The target was an acyl carrier protein from Verrucomicrobiota, one of a family of small proteins that hold growing fatty acid chains. The site was a mostly helical patch, with hydrophobic side chains bordered by charged ones and a loop alongside.

The target sequence: MNDKLLVIVNQVRANKALPLLPALESTDRLREDLGFESLDLAELTVRIEEEFGVDVFADGLVNTVGEIHDRLTGSRKG

The starting binder, a nanobody: QVQLQESGGGLVQPGGSLRLSCAASGLTAKYYVIGWFRQAPGKEREFVAMILNRIGFTDYADSVKGRFTISRDNGKNTVYLQMDSLKPEDTAVYYCAAYEWVGGRWIFPNDDDSWGQGTQVTVSS

The two are predicted to dock like this:
């Protein structure tokens, strides 16, 4: 099973020499659970933009995997 | 070579405001980060805030969140740090630095070539 977001998260974790994750949960917090600091979040944002063409921080802070998924699905109605 | 010039420091009273500027040149990567760091006497340099070009990513140290705002000038290589509600604990030399995204990694200095000379901020009654 291929989850593109899981691949990206594991790329960022590998750059920090952290163990790869087998799966993501929507409640996983980017900092506290995935271990990301400011440059890691910047890397995450760049890799997501390269893969999906989406700036997931354009509308404010993102703290969890579920919030990333919400931004990627584009379900935003004014 | 990347060049960085900080300005805008000064002496202010607690509760006051300052705006720092970081003028950058020589950045060639598609993605780069400009960050603000600070160093008080006898302490390690610590992260304050950062902004990524091209995308809306910013981040802040917990100690300044809600009081400091990082921004950049459209079409220019100048990054600003608006510092409001200043406290004596914010007294430090403030530096900006750049990190370029190259080959799947941030390239950042292990020496002083990418640091600016710094600008002093003093918050004192």
């Amino acid at each position: 099973m291929n989850d593109k977001l899981l691949v990206i998260v594991n790329q960022v974790r590998a750059n920090k020499a952290l163990p790869l994750l087998p799966a993501l949960e929507s409640t996983d917090r980017l900092r506290e659970d995935l271990g990301f600091e400011s440059l890691d979040l910047a890397e995450l944002t760049v890799r997501i933009e390269e893969e999906f063409g989406v700036d997931v921080f354009a509308d404010g802070l993102v703290n969890t995997v579920g919030e990333i998924h919400d931004r990627l699905t584009g379900s935003r109605k004014g | 070579q990347v060049q960085l010039q900080e300005s805008g420091g000064g002496l202010v009273q607690p509760g006051g405001s300052l705006r720092l500027s970081c003028a950058a040149s020589g950045l060639t990567a598609k993605y780069y980060v400009i960050g603000w760091f600070r160093q008080a006497p006898g302490k390690e340099r610590e992260f304050v805030a950062m902004i990524l070009n091209r995308i809306g990513f910013t981040d802040y140290a917990d100690s300044v969140k809600g009081r400091f705002t990082i921004s950049r000038d459209n079409g220019k290589n100048t990054v600003y740090l608006q510092m409001d509600s200043l406290k004596p604990e914010d007294t430090a030399v403030y530096y900006c630095a750049a990190y370029e995204w190259v080959g799947g990694r941030w390239i950042f200095p292990n020496d002083d070539d990418s640091w600016g000379q710094g600008t002093q901020v003093t918050v004192s009654s």

Residues are numbered sequentially along each chain, not by an antibody scheme. All structures and binding changes here came from a model's predictions, not from measurements. Each variant was built on, and compared with, the best design up to that point, called the parent sequence.

The first variant was Y31I+D59W. The binder's Tyr31 touched target Val46 and hydrogen-bonded to Glu49, while its Asp59 formed a salt bridge with target Arg31 and a hydrogen bond with Ser38. From what the model said, the pair likely diminished binding. Ile31 still met Val46 and Trp59 lay against target Arg31, Ser38 and Leu41, but those polar bonds were gone, a plausible cost of either swap.

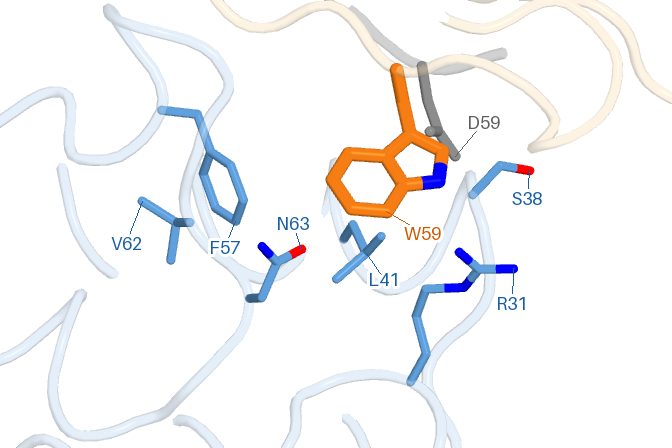
D59W beside target Arg31, Ser38 and Leu41, with the old side chain gray, the new one orange and target residues blue. Here and below, any dashes link polar atoms that lie close in one sampled model; some don't hold up in repeat predictions, and the text doesn't count them.

Y31N+G56S changed Tyr31 again, along with the binder's Gly56, whose backbone hydrogen-bonded to target Asp55. By the model's reckoning this was a stronger binder, and it became the parent sequence. Asn31 kept the Val46 contact without the Glu49 bond, and Ser56 added a side-chain hydrogen bond to Asp55. That bond may have helped, though the swaps arrived together.

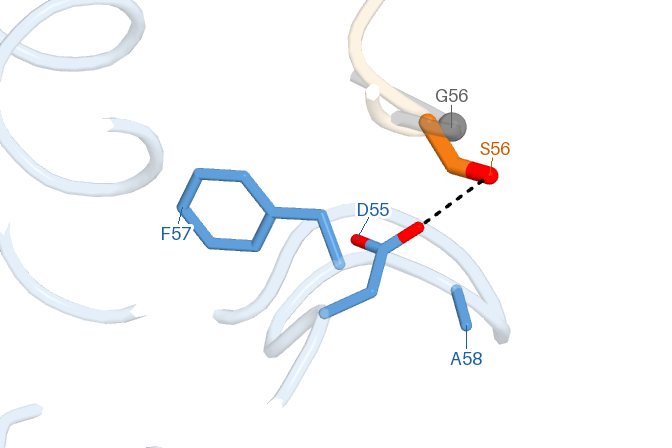
G56S with target Asp55, Phe57 and Ala58.

F57I replaced the binder's Phe57, which nestled among target Ser38, Leu41, Ala42, Leu61 and the target's own Phe57. The predicted interaction was weaker. Isoleucine reached only Leu41 and Phe57, suggesting that a short, branched side chain could not cover the ring's footprint.

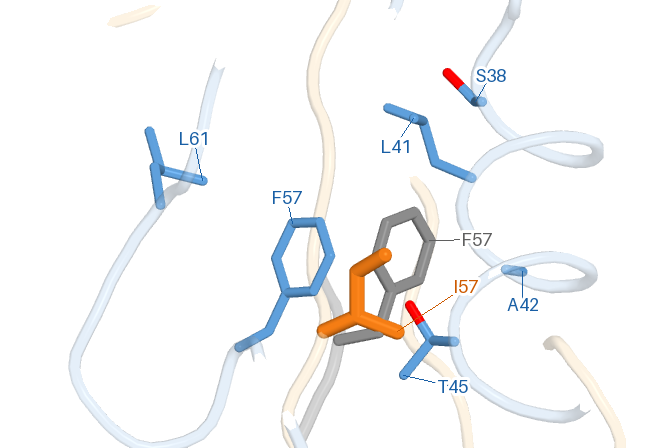
F57I among target Ser38, Leu41, Ala42, Phe57 and Leu61.

R54W+D59K altered the binder's Arg54 and Asp59, salt-bridged to target Glu49 and Arg31 respectively. With both swaps, the complex was expected to be far less stable, and the model could not place the binder with confidence. Removing both bridges and putting a positive lysine near Arg31 could explain this, but the effects could not be separated.

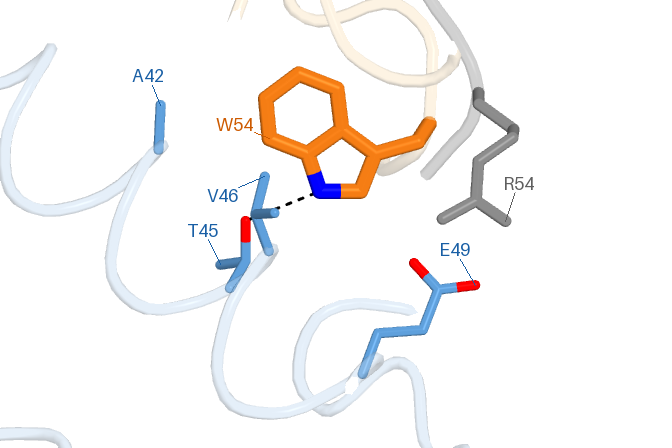
R54W near target Ala42, Thr45, Val46 and Glu49.

P109A changed a proline in the binder's CDR3 loop that had no consistent contact with the target. Our calculations indicated that it favored complex formation, so it joined the parent sequence. Alanine made no lasting contact either. The contacts offered no explanation, although replacing proline can let a backbone settle differently.

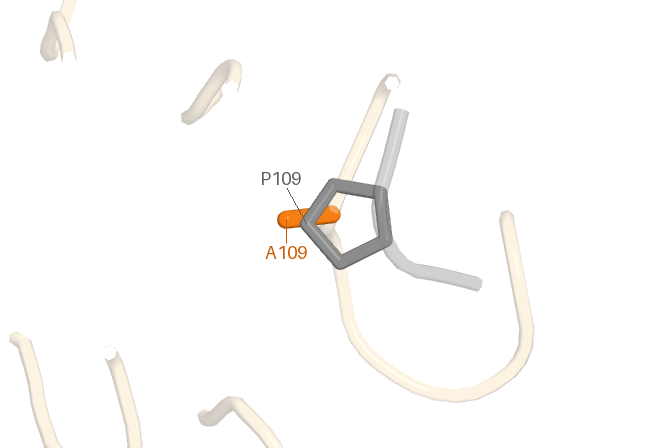
P109A, with no target residue close enough to draw.

R54M addressed the binder's Arg54, the partner of target Glu49, on its own. This variant probably bound worse, according to the model. Methionine, long but uncharged, found no stable partner, which suggested that the charge pairing mattered.

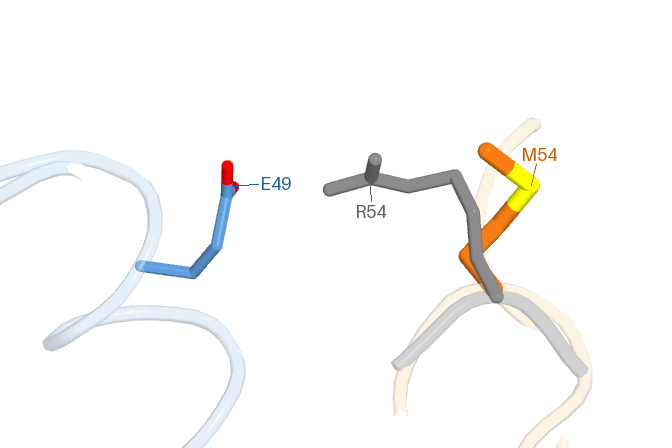
R54M with target Glu49.

L52F swapped the CDR2 leucine that rested against target Val46. The model said it likely diminished binding sharply. Phe52 touched both Ala42 and Val46, but the binder's Ile55 lost its own hold on Val46. The ring may have been too bulky for the space, displacing its neighbor.

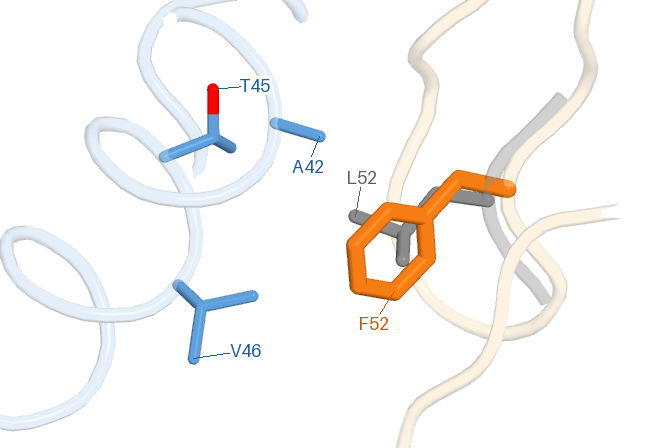
L52F against target Ala42, Thr45 and Val46.

L52P+W106Y changed the same leucine and the binder's Trp106, which covered target Leu39, Ala42, Glu43 and Val46 and hydrogen-bonded to the Leu39 backbone. The model reckoned this a weaker binder. Pro52 dropped out of contact, Tyr106 covered the same residues without the hydrogen bond, and several surrounding contacts shifted. Either loss could have been responsible.

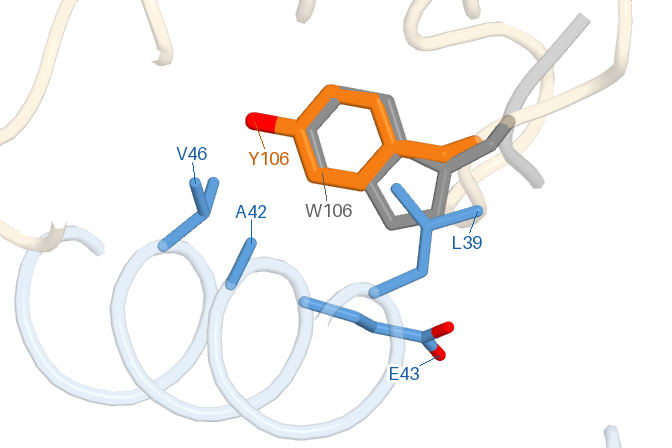
W106Y over target Leu39, Ala42, Glu43 and Val46.

D59L took the binder's Asp59, bonded to target Arg31 and Ser38 and now also touching Leu61, to leucine. The computed interaction was much weaker. Leu59 brushed Ser38, Leu41 and Leu61 but could form neither polar bond. Hydrophobic contact was apparently a poor substitute for a well-placed carboxylate.

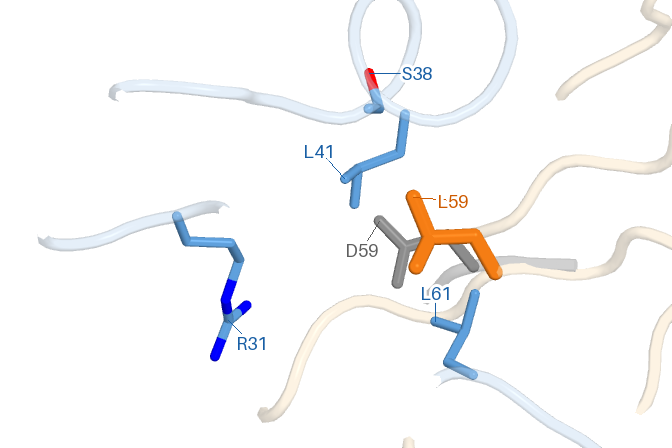
D59L with target Arg31, Ser38, Leu41 and Leu61.

S56D+F57S changed adjacent CDR2 residues: Ser56, bonded to target Asp55 and touching Ala58, and Phe57, lodged in the patch around target Leu41. The predicted complex was far less stable, with no reliable binding arrangement. An aspartate facing Asp55 might repel it, and serine would leave the ring's space empty. Either or both could have hurt.

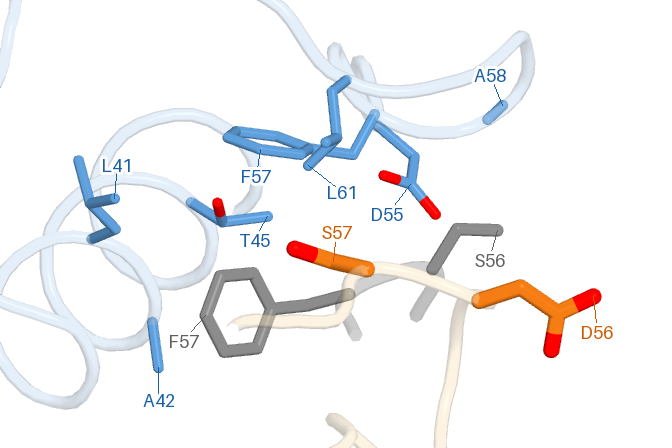
S56D+F57S near target Leu41, Ala42, Asp55, Phe57 and Ala58.

W101L replaced the CDR3 tryptophan spanning target Glu43, Val46 and Arg47. Our calculations indicated that this disfavored complex formation. Leucine retained only Val46, and binder residues 57 and 59 also lost some contacts. The broad indole was probably needed to reach the long charged side chains on either side.

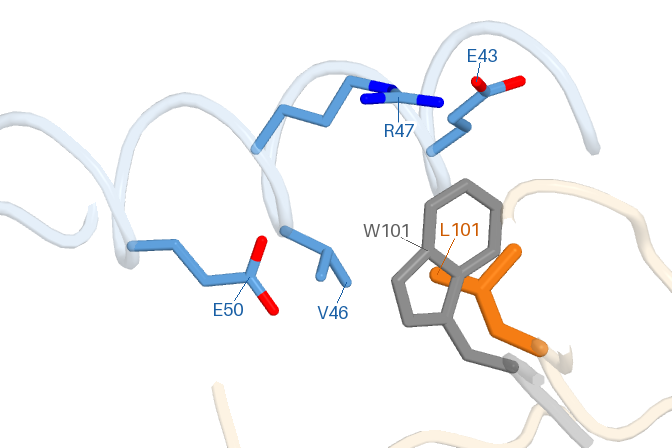
W101L with target Glu43, Val46, Arg47 and Glu50.

S56A removed the hydroxyl from the binder's Ser56, which bonded to target Asp55 and sat against Ala58. The model suggested it probably bound worse. The backbone bond survived, but the side-chain bond and the Ala58 contact did not, supporting the idea that the hydroxyl contributed.

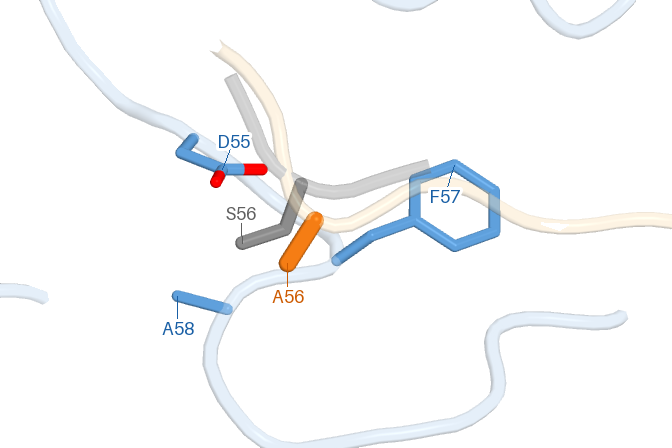
S56A with target Asp55, Phe57 and Ala58.

F57I came up again, now alongside Ala109, with the binder's ring touching target Thr45 as well as its earlier partners. From what the model said, the swap likely diminished binding greatly. Isoleucine again reached only target Leu41 and Phe57, and the binder's Lys65 ended up near the like-charged target Arg31. Lost ring coverage remained the likeliest cause.

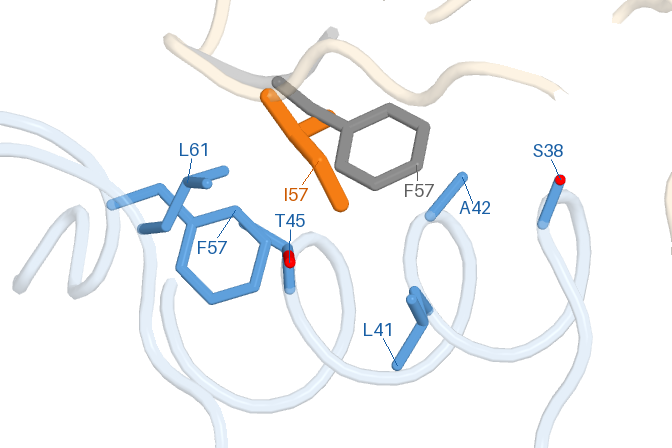
F57I among target Leu41, Ala42, Thr45, Phe57 and Leu61.

D59E lengthened the binder's Asp59, the partner of target Arg31 and Ser38, by one carbon. By the model's reckoning, it was a weaker binder. Glutamate kept the salt bridge but lost the Ser38 hydrogen bond and the Leu61 contact. Charge alone seemed insufficient, so aspartate's shorter reach probably mattered too.

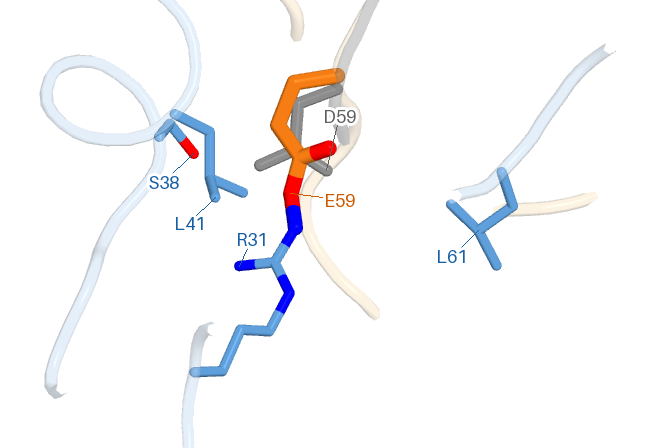
D59E with target Arg31, Ser38, Leu41 and Leu61.

I55L reshaped the binder's Ile55, which lay along target Thr45, Val46 and Glu49. The predicted interaction was stronger, and this became the parent sequence. Leu55 kept those partners and reached target Asp55. The binder's Leu52 gained Thr45 and its Val33 gained Leu39, while contacts with target Leu61 lapsed. Branching farther from the backbone may have allowed a snugger fit.

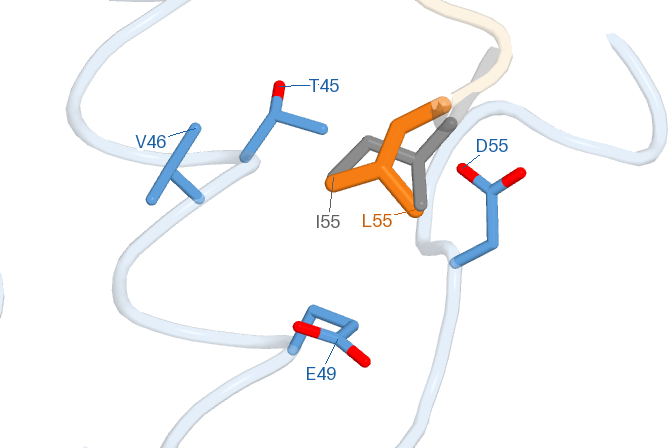
I55L along target Thr45, Val46, Glu49 and Asp55.

N31Y restored the original tyrosine in place of the binder's Asn31, which touched target Val46. The complex was expected to be about as stable as before, and Asn31 stayed. Tyrosine regained its bond to target Glu49, but the binder's Arg54 lost its bridge to that residue, perhaps an even trade. This also hinted that G56S had driven the earlier joint gain.

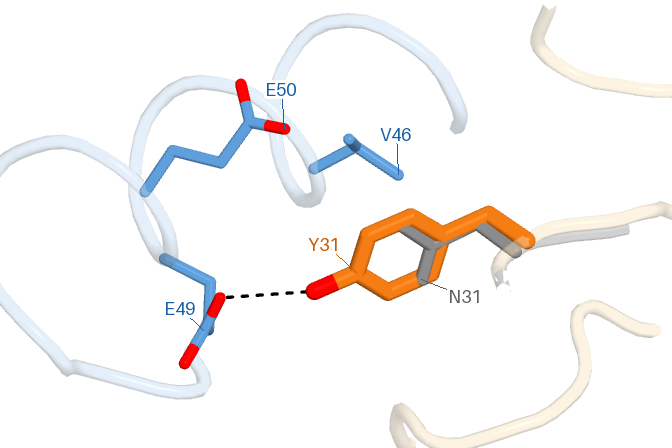
N31Y with target Val46, Glu49 and Glu50.

D113N neutralized a CDR3 aspartate that had no regular contact with the target. Our calculations indicated that it was roughly neutral toward complex formation, and it was not kept. Asparagine also stayed clear of the target, so this charge probably mattered little.

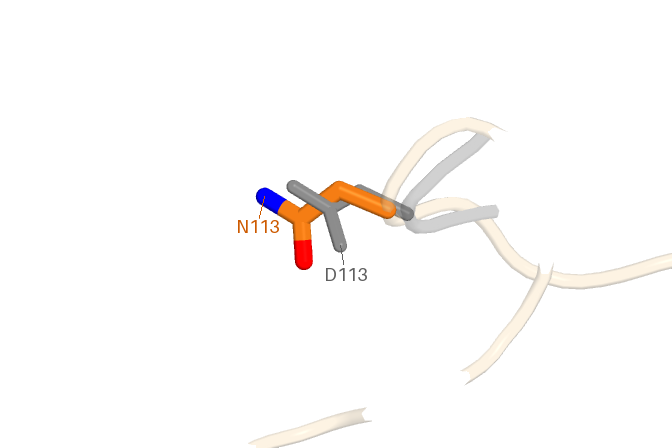
D113N, with no target residue near enough to show.

The best design carried Y31N+I55L+G56S+P109A. It had a confidently modelled interface and was predicted to bind far better than the starting nanobody.

Its sequence: QVQLQESGGGLVQPGGSLRLSCAASGLTAKNYVIGWFRQAPGKEREFVAMILNRLSFTDYADSVKGRFTISRDNGKNTVYLQMDSLKPEDTAVYYCAAYEWVGGRWIFANDDDSWGQGTQVTVSS

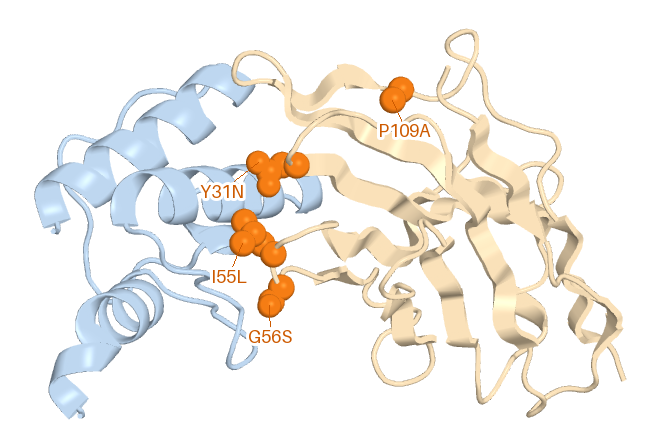
The final complex, with the target pale blue, the binder pale orange and side chains that differ from the start as orange spheres.

For this target, the predictions favored large aromatics over the helical face: binder Phe57 by target Leu41 and Phe57, and Trp101 across target Glu43, Val46 and Arg47. Trp106 also covered this face and bonded to the target's Leu39 backbone, though it was never changed alone. Leucines suited binder positions 52 and 55, beside target Thr45 and Val46.

Around that core, the model preferred closely matched polar partners: binder Asp59 for target Arg31 and Ser38, Ser56 for target Asp55, and Arg54 for target Glu49. Binder positions 31 and 113 tolerated some change, and alanine was favored over proline at 109 for reasons the contacts did not reveal. The predictions argued against shrinking the aromatics, adding bulk at binder position 52, or giving up those polar bonds, and even glutamate fell short of aspartate at position 59.